Minibinder design against a ketopantoate reductase N-terminal domain-containing protein

A methionine set among helical leucines marks the binding site on this target, a ketopantoate reductase N-terminal domain-containing protein from Pseudomonadota. The binder has 67 residues and three helices. All structures and effects here are computed, and none has been confirmed by experiment.

Target sequence: MNILLVGAGAVGQVYGRHLARAGHHVTFFVKARYAAELAAGLPLHRLGYLRTESEHWQEYAVVSTVDEVAAAQWDQVWLCMASDALRSDLSQQVIAAVGKATVICLQPGPEDAAWVRQRLPAGATMVQGLITFISYQSPLPGCSGKEGIAYFFSPLAPGMFSGPHQGVQTVVEALRAGGMAAREVADLEGAGAGSEAVMIPLIAALEQHEWQLSGFAGSPQLALGREAGREALAILAEDRGAKVALEKMLLTPLASRLLLLVAPKVLPLELEPYLEYHFTKVGQQTRDMLDSYIRLGEKHDLPAENLRRLRAGLV

Starting binder: MALRRITDADRAAVERLIEILELAAGGSFSSRTRRLIREFLLEALRHDDDDDGDPNRPFRIVFRFLA

A model of the two together, with the target as the first chain:
Amino acid sequence: MNILLVGAGAVGQVYGRHLARAGHHVTFFVKARYAAELAAGLPLHRLGYLRTESEHWQEYAVVSTVDEVAAAQWDQVWLCMASDALRSDLSQQVIAAVGKATVICLQPGPEDAAWVRQRLPAGATMVQGLITFISYQSPLPGCSGKEGIAYFFSPLAPGMFSGPHQGVQTVVEALRAGGMAAREVADLEGAGAGSEAVMIPLIAALEQHEWQLSGFAGSPQLALGREAGREALAILAEDRGAKVALEKMLLTPLASRLLLLVAPKVLPLELEPYLEYHFTKVGQQTRDMLDSYIRLGEKHDLPAENLRRLRAGLV
Amino acid sequence: MALRRITDADRAAVERLIEILELAAGGSFSSRTRRLIREFLLEALRHDDDDDGDPNRPFRIVFRFLA
């Protein structure tokens, strides 16, 4: 397949590499100022429990203009930018130029998939996907590590994709052939929409706790995060028919204590520096998602006071 | 919403998951920590209204957000 990745950050590099391992032709769309960096190739470090597997990948093409995107025929176009960058004029021009491609929307905002779908050219289709791997520019601030994109595939969390069956199966098969676990799931925009509301409020709470995991489990910030998350789940249940029973259980004091106890021990990376680095970098996405939950709550006349308090505590 | 019935296969899968987590952590959890994880996962399975009893689903939701 001929595959375009819009963005060459951590996520784009990890997906791009695994699609290339499957034998597909990968092209990155980046602003011209980044093309020289990509021409030097990409160091990649797969984190494992026993060892880190490092490689240097150079077998991709680079385009930097909308005219170059429009001039090619794409089988797939992966939107790999953060949710706040999704609505830029440049992103809109690229989306309009994809032709009949399958577009993979990776953005977690509750309104992002609909926004993309409304702007697809005739004949294009959309698949929604959830990122289920950790990836970051190594080394993390204050840490040691090899330069390049470090990434970790959880054995508990395959990539999840929903949409038109044929498009989803083509995505899942391409990723599996490249060595990345993936599966089709039902309705990430509807019944499955509640899962995003579990962690975003907790991450916002952690930001207000100055990114310190020490003392977080009993903090008033985390308690507010759980209550805001419960409001978001009720809002998504009404707005999307989201199933929320399990997600509500994940927003309990016991669930938070277990997460904070277990996660630092089972991840082959420095969790606290990662959380600060990653969620500071995508901090506007966190704010935009909370704002979306608040707007949807107002639309349905549902409680959002804890969501507003949580959002107000972010700069 | 009716709670899901816990089977012997579910209990075995929860024990295997705890063993995988201990392997990932590089050592055994305390008996108290193992019991809390087990009780949490079994209770999560009872409330799982989207799945056919995959004990990994609660961790899938949490771990994918670390992305």
């Amino acid at each position: 397949m001929n595959i375009l990745l819009v963005g060459a950050g951590a996520v784009g590099q990890v997906y791009g590499r695994h699609l290339a391992r499957a034998g597909h032709h990968v092209t990155f769309f980046v602003k011209a100022r980044y093309a020289a960096e990509l021409a030097a190739g990409l160091p990649l470090h797969r984190l494992g429990y026993l060892r880190t597997e490092s490689e240097h990948w150079q077998e991709y093409a680079v385009v930097s203009t909308v005219d170059e995107v429009a001039a090619a025929q794409w089988d797939q176009v992966w939107l790999c930018m953060a949710s706040d960058a999704l609505r830029s004029d440049l992103s809109q021009q690229v989306i309009a130029a994809v032709g009949k491609a399958t577009v993979i929307c990776l953005q977690p905002g509750p309104e992002d998939a609909a926004w993309v779908r409304q702007r697809l050219p005739a004949g294009a289709t959309m698949v929604q996907g959830l990122i289920t791997f950790i990836s970051y520019q190594s080394p993390l601030p204050g840490c040691s590590g090899k330069e390049g994109i470090a990434y970790f595939f959880s054995p508990l969390a395959p990539g999840m994709f929903s949409g038109p069956h044929q498009g989803v199966q083509t995505v899942v098969e391409a990723l599996r052939a490249g060595g990345m676990a993936a599966r089709e799931v039902a309705d990430l925009e509807g019944a499955g929409a509640g899962s995003e509301a579990v962690m975003i409020p907790l991450i916002a709470a952690l930001e207000q706790h100055e990114w310190q995991l020490s003392g977080f489990a009993g903090s008033p910030q985390l308690a507010l995060g759980r209550e805001a998350g419960r409001e978001a789940l009720a809002i998504l249940a009404e707005d999307r028919g989201a199933k929320v029973a399990l997600e509500k259980m994940l927003l309990t004091p016991l669930a938070s204590r277990l997460l904070l106890l277990v996660a630092p021990k089972v991840l082959p990376l420095e969790l606290e520096p990662y959380l600060e680095y990653h969620f500071t970098k995508v901090g506007q996405q966190t704010r935009d998602m909370l704002d979306s939950y608040i707007r949807l709550g107002e639309k349905h006349d549902l409680p959002a006071e804890n969501l507003r308090r949580l959002r107000a505590g972010l700069v | 919403m009716a709670l899901r019935r816990i089977t012997d296969a579910d209990r075995a899968a929860v024990e295997r998951l705890i063993e995988i987590l201990e392997l990932a952590a590089g050592g055994s959890f305390s008996s108290r920590t193992r019991r809390l994880i087990r009780e949490f996962l079994l209770e999560a399975l009872r409330h799982d209204d989207d799945d056919d009893g995959d004990p990994n689903r609660p961790f899938r939701i949490v771990f994918r957000f670390l992305a």

At the start, Phe40 in the binder's second helix rests on target Met249, Leu250, Ala255 and Leu258. Ile61 in its third helix sits among target Ser195, Val198, Leu246, Glu247 and Leu250. Each step mutates the reference, meaning the best binder so far, and is compared with it.

Step 1 mutates Arg64 to Glu, and predicted affinity falls. In the binder's tail, the arginine lies against target Leu130, hydrogen-bonds to Ser195 and forms a salt bridge with Glu196. Glutamate keeps the Leu130 and Ser195 contacts and reaches target Met160, but it cannot pair with another acid. The lost salt bridge is the likely cost, and the start remains the reference.

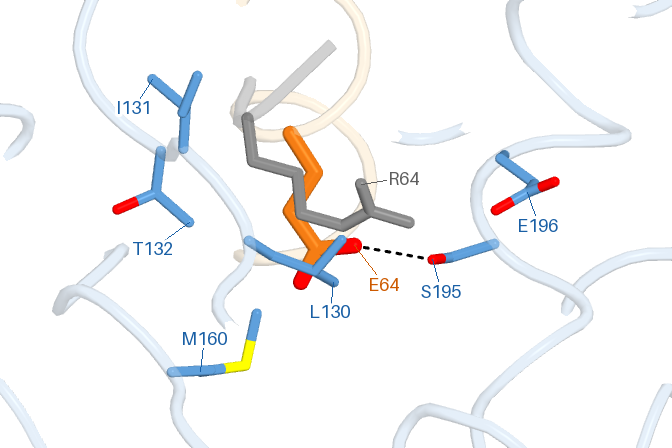
Binder Arg64 to Glu, with the old side chain gray, the new one orange and target residues, including Leu130, Ser195 and Glu196, blue. These views use one predicted model apiece and draw its polar contacts as dashes; some don't hold up in repeat predictions, and the text doesn't count them.

Step 2 combines Ala25 to Glu, His47 to Met and Asp48 to Phe, and predicted binding goes down sharply. In the reference, binder Ala25 meets target Lys265, binder His47 meets target Ala245 and Met249, and binder Asp48 grazes target Leu246. The replacements look chemically suited to these partners, yet the variant cannot be placed reliably, so contacts do not explain the loss.

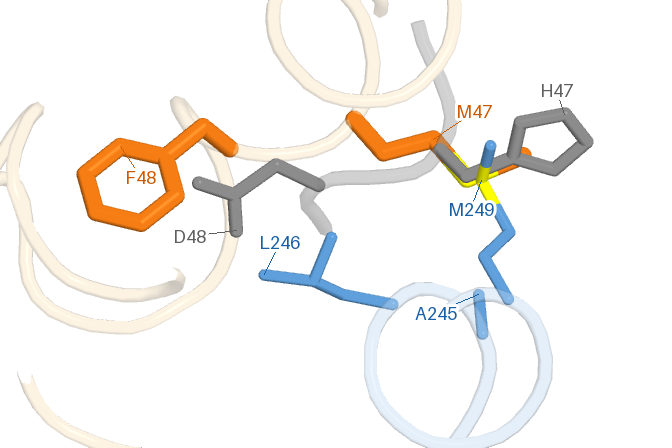
Binder His47 to Met and Asp48 to Phe, with target Ala245, Leu246 and Met249.

Step 3, with Ala25 to Ile, Phe29 to Arg and Leu36 to Arg, is one to drop, as it is predicted to bind far worse. Binder Ala25 originally contacts target Lys265, binder Phe29 brushes target Val262, Lys265 and Val266, and binder Leu36 brushes target Leu254 and Leu258. Arginines may suit this greasy, partly basic surface poorly, but the variant's position is uncertain and no single mutation can be blamed.

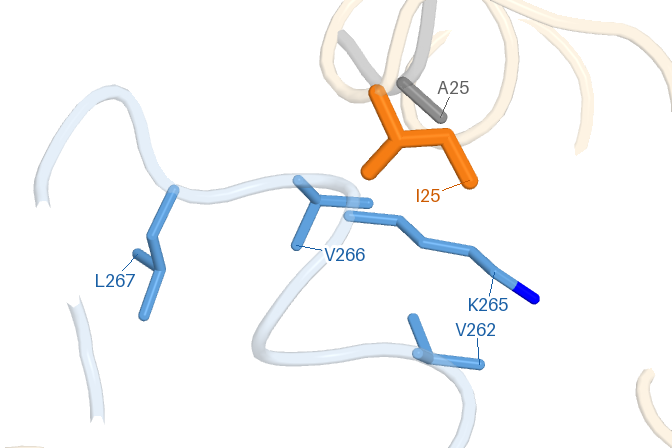
Binder Ala25 to Ile, laid onto the reference pose, with target Val262, Lys265 and Val266.

Step 4 brings Ile20 to Gln, His47 to Val and Asp54 to Ser, and in the modelled complex the variant is seemingly a stronger binder. At the end of the second helix, Val47 keeps the histidine's contacts with target Ala245 and Met249 and adds Leu246. Binder position 20 gains a light touch on target Leu156, position 54 loses one on target Arg183, and binder Arg64 now packs against target Glu196. A small nonpolar valine plausibly suits its hydrophobic neighbors, though the credit belongs to the set. This variant becomes the reference.

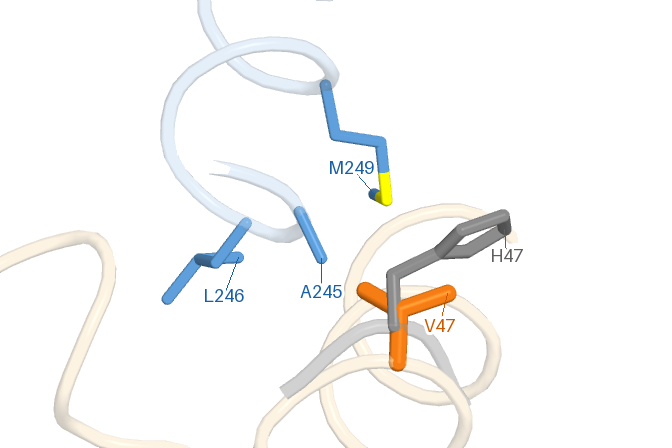
Binder His47 to Val, with target Ala245, Leu246 and Met249.

Step 5 makes Asp48 to Val, Ile61 to Gln and Phe65 to Val, and their predicted effect is to weaken binding greatly. Beforehand, binder Asp48 lies on target Leu246, binder Ile61 occupies its site around target Val198 and Leu250, and binder Phe65 covers target Met199 and Ile203. No dependable pose emerges afterward. A polar amide at the largely hydrophobic site of position 61 is one possible cause, and the loss of the aromatic ring is another.

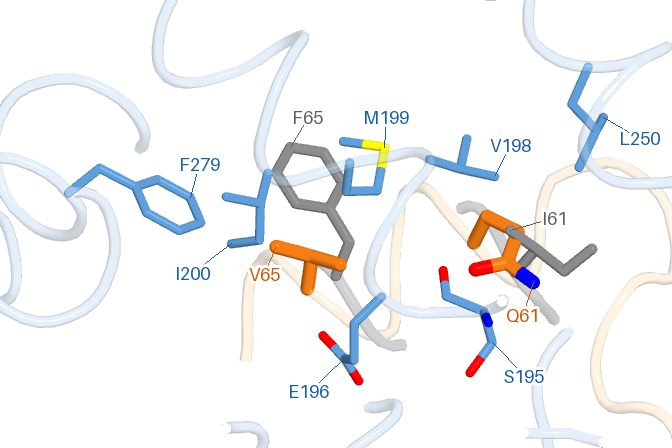
Binder Ile61 to Gln and Phe65 to Val, with target Ser195, Val198, Met199 and Leu250.

Step 6 mutates Leu36 to Glu, and computed binding compares favorably with the reference. The leucine, in the second helix, contacts target Leu254. Glutamate keeps that contact, adds target Leu258 and forms a salt bridge with target Arg257, while binder Ile37 also settles against Leu258. Its carbon stem probably serves the leucines while its charged tip pairs with the arginine. The gain belongs to this mutation alone, and it is carried forward.

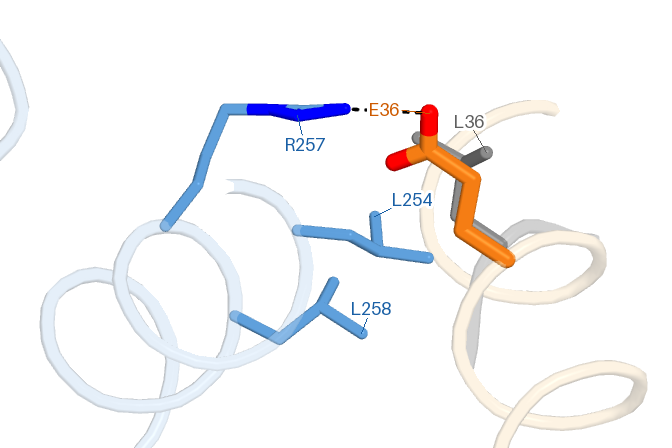
Binder Leu36 to Glu, with target Leu254, Arg257 and Leu258.

Step 7 combines Ala12 to Arg, Asp50 to Ser and Ala67 to Ser, and predicted affinity rises. Binder position 12 has no lasting target contact in either form, and position 50 only skims target Lys243 in both. The terminal Ser67 keeps a faint contact with target His278 and adds another with Ile131, while binder Arg60 gains packing against target Arg183. These small changes do not clearly explain the gain. All three mutations join the reference.

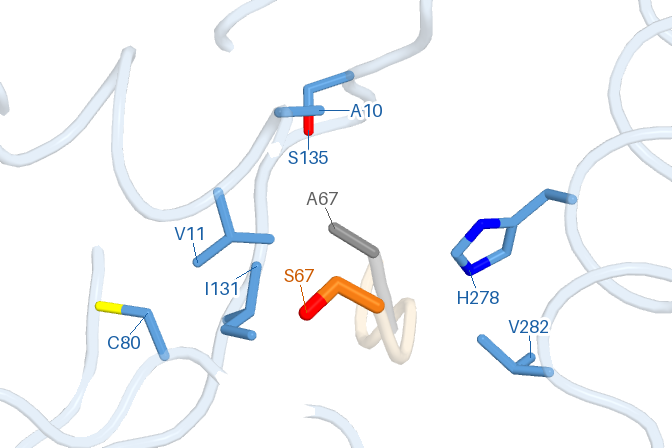
Binder Ala67 to Ser, with target Ile131, His278 and their neighbors.

Step 8 brings Arg60 to Met, Ile61 to Lys and Phe65 to Leu, and modelled binding goes down steeply. In the reference, binder Arg60 spreads over target Ala157, Pro158, Met160 and Arg183, while binder Phe65 only grazes target Phe279. The variant has no trustworthy placement. A charge in place of Ile61, among target Val198, Leu246 and Leu250, may be costly. That would agree with step 5, although neither step isolates the position.

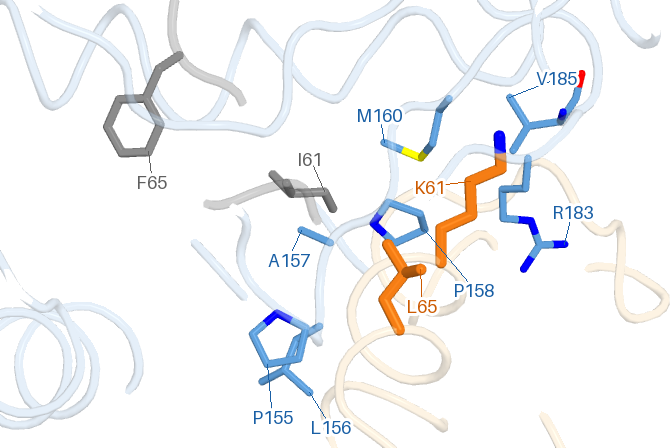
Binder Ile61 to Lys and Phe65 to Leu, laid onto the reference pose, with target Leu156, Pro158, Met160 and Arg183.

Step 9 applies Arg64 to Glu to the current reference, with no real gain or loss in predicted binding. Here the arginine rests on target Leu130 and Glu196 without a salt bridge. Glutamate keeps Leu130 and hydrogen-bonds to target Ser195, but sits near the like charge of Glu196, and binder Arg60 loses its packing on target Arg183. Unlike in step 1, there is no salt bridge to lose, which may explain the milder result. The reference keeps Arg64.

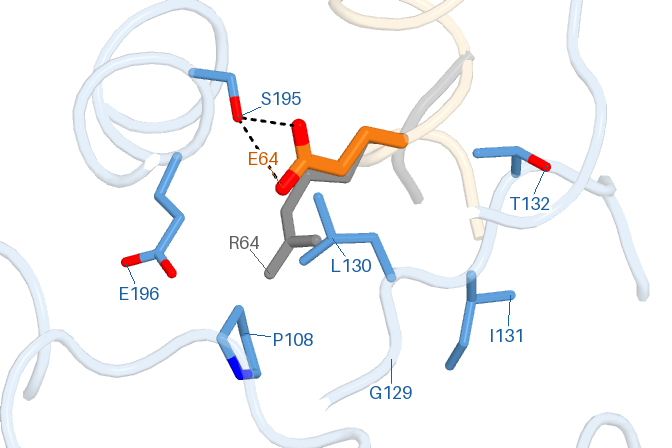
Binder Arg64 to Glu, with target Leu130, Ser195 and Glu196.

Step 10 makes Phe29 to Ala, Glu43 to Met and Ser67 to Phe, and the modelled variant appears to be a much weaker binder. Before the change, binder Phe29 leans on target Val262, binder Glu43 leans on target Met249, and binder Ser67 lightly touches target Ile131 and His278. Removing a ring at position 29 or crowding the terminus could be responsible, but the new pose is too uncertain to tell.

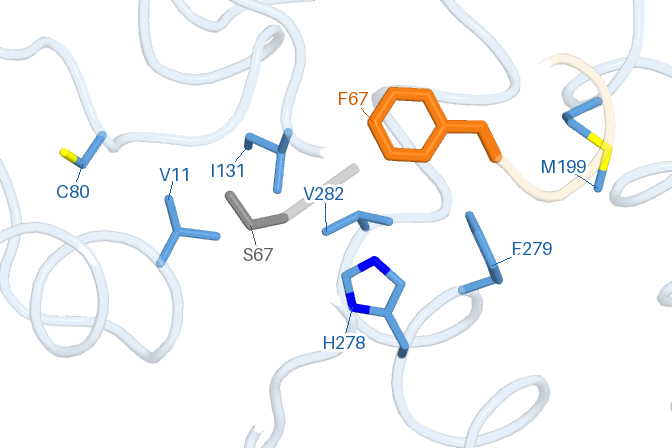
Binder Ser67 to Phe, laid onto the reference pose, with target Ile131, His278 and Phe279.

Step 11 combines Ile37 to Met, Asn56 to Thr and Pro58 to Asp, which together weaken predicted binding greatly. Binder Met37 packs more fully on target Leu258 and Val262 than isoleucine does, and position 56 still just brushes target Leu156. Binder Asp58, however, gives up the proline's contact with target Leu246. The pose shifts, and binder Asp48, Arg57 and Arg60 lose their respective contacts with target Leu246, Glu247 and Arg183. The damage seems to center on the start of the third helix, where an acid would be a poor partner for leucine.

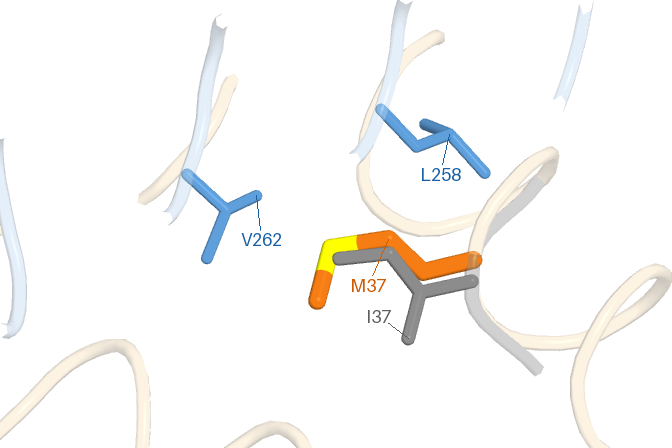
Binder Ile37 to Met, with target Leu258 and Val262.

Step 12 brings Ala24 to Leu, Ser50 to Glu and Leu66 to Met, and computed binding compares very unfavorably with the reference. Of the original residues, only binder Ala24 is firmly engaged, against target Tyr49 and Val266. Binder Ser50 skims target Lys243, and binder Leu66 has no consistent partner. Leucine may be too large for the alanine's space, but without a reliable pose this remains a guess.

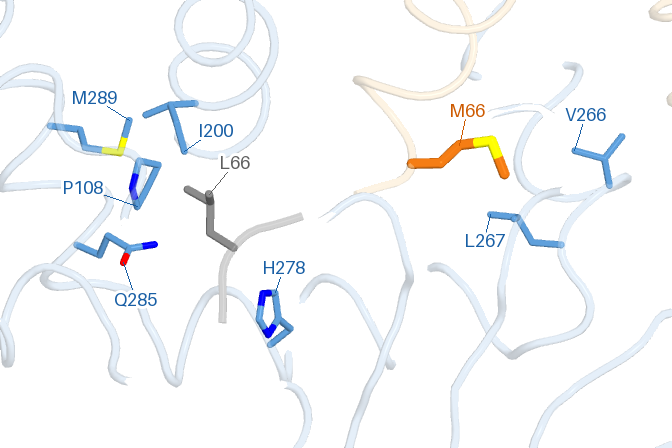
Binder Leu66 to Met, laid onto the reference pose, with target Ile200, Leu267 and His278.

Step 13 makes Ala25 to Lys, Asp48 to Thr and Arg60 to Trp, and predicted affinity falls. Binder Trp60 keeps the arginine's packing partners, removes a like charge beside target Arg183 and hydrogen-bonds to the backbone of target Leu156. Binder Lys25 still contacts target Lys265, and binder Thr48 loosens from target Leu246 as binder Val47 gains that contact. Elsewhere, binder Asp49 loses its packing on target Lys243, and binder Arg57 loses its salt bridge to target Glu247. These losses may outweigh the tryptophan's local advantages.

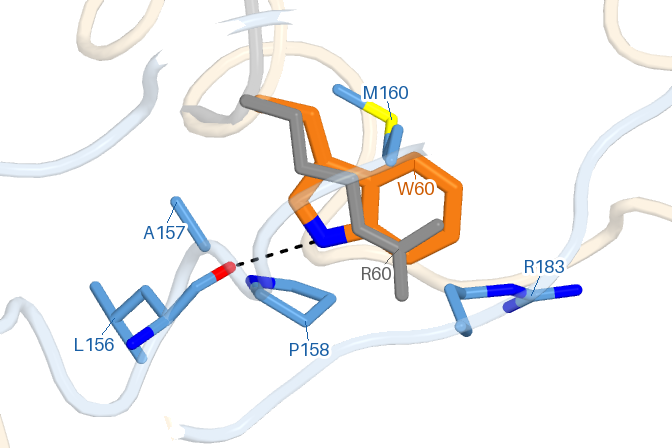
Binder Arg60 to Trp, with target Leu156, Ala157, Pro158, Met160 and Arg183.

Step 14 combines Phe40 to Val, Asp48 to Trp and Arg64 to Met, and expected binding goes down by a wide margin. In the reference, binder Phe40 covers the patch around target Met249, binder Asp48 lies on target Leu246, and binder Arg64 meets target Leu130 and Glu196. Valine is probably too short to replace the ring, but the variant finds no dependable placement and the other mutations may contribute.

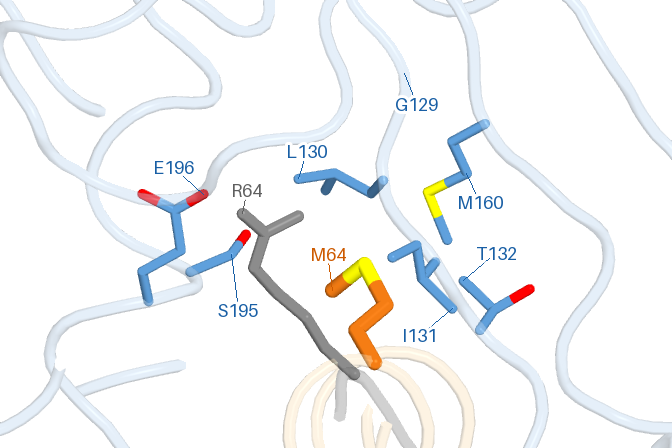
Binder Arg64 to Met, with target Leu130, Ser195 and Glu196.

The best design is the one from step 7, predicted to bind far better than the start and with a confidently modelled interface. It carries Ala12 to Arg, Ile20 to Gln, Leu36 to Glu, His47 to Val, Asp50 to Ser, Asp54 to Ser and Ala67 to Ser.

Final binder: MALRRITDADRRAVERLIEQLELAAGGSFSSRTRREIREFLLEALRVDDSDDGSPNRPFRIVFRFLS

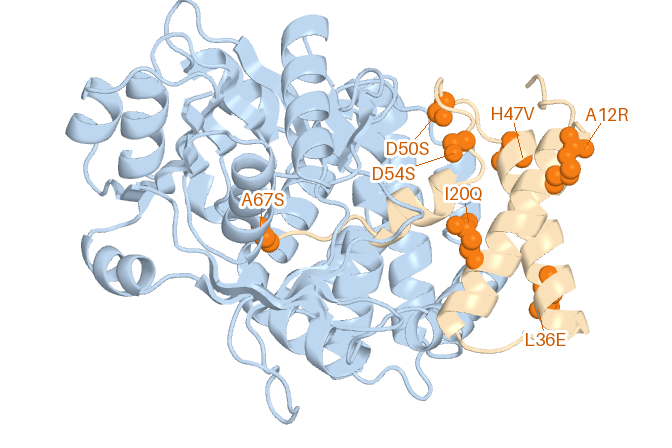
The whole final complex, with the target pale blue, the binder pale orange and side chains that differ from the start as orange spheres.

The predictions favor a binder with a hydrophobic center. Binder Phe40 supplies a ring for the patch around target Met249, and binder Ile61 supplies a branched nonpolar chain for target Val198, Leu246 and Leu250. Around them, binder Pro58 meets target Leu246, binder Val62 meets target Leu259, and binder Phe59 and Phe63 cover the region around target Leu156 and Phe152. These roles are inferred from contacts and, where the residues are mutated at all, from combined mutations.

Around that center, the predictions favor complementary charges. The clearest is an acid at binder position 36 facing target Arg257, and the final model also pairs binder Arg57 with target Glu247 and binder Asp52 with target Arg183. Small nonpolar residues appear to suit binder positions 24 and 47. On the less certain evidence of combined mutations, the predictions argue against a polar or charged residue at position 61, a smaller one at 40, an acid at 58, and any new local contact that comes at the expense of the Arg57 salt bridge.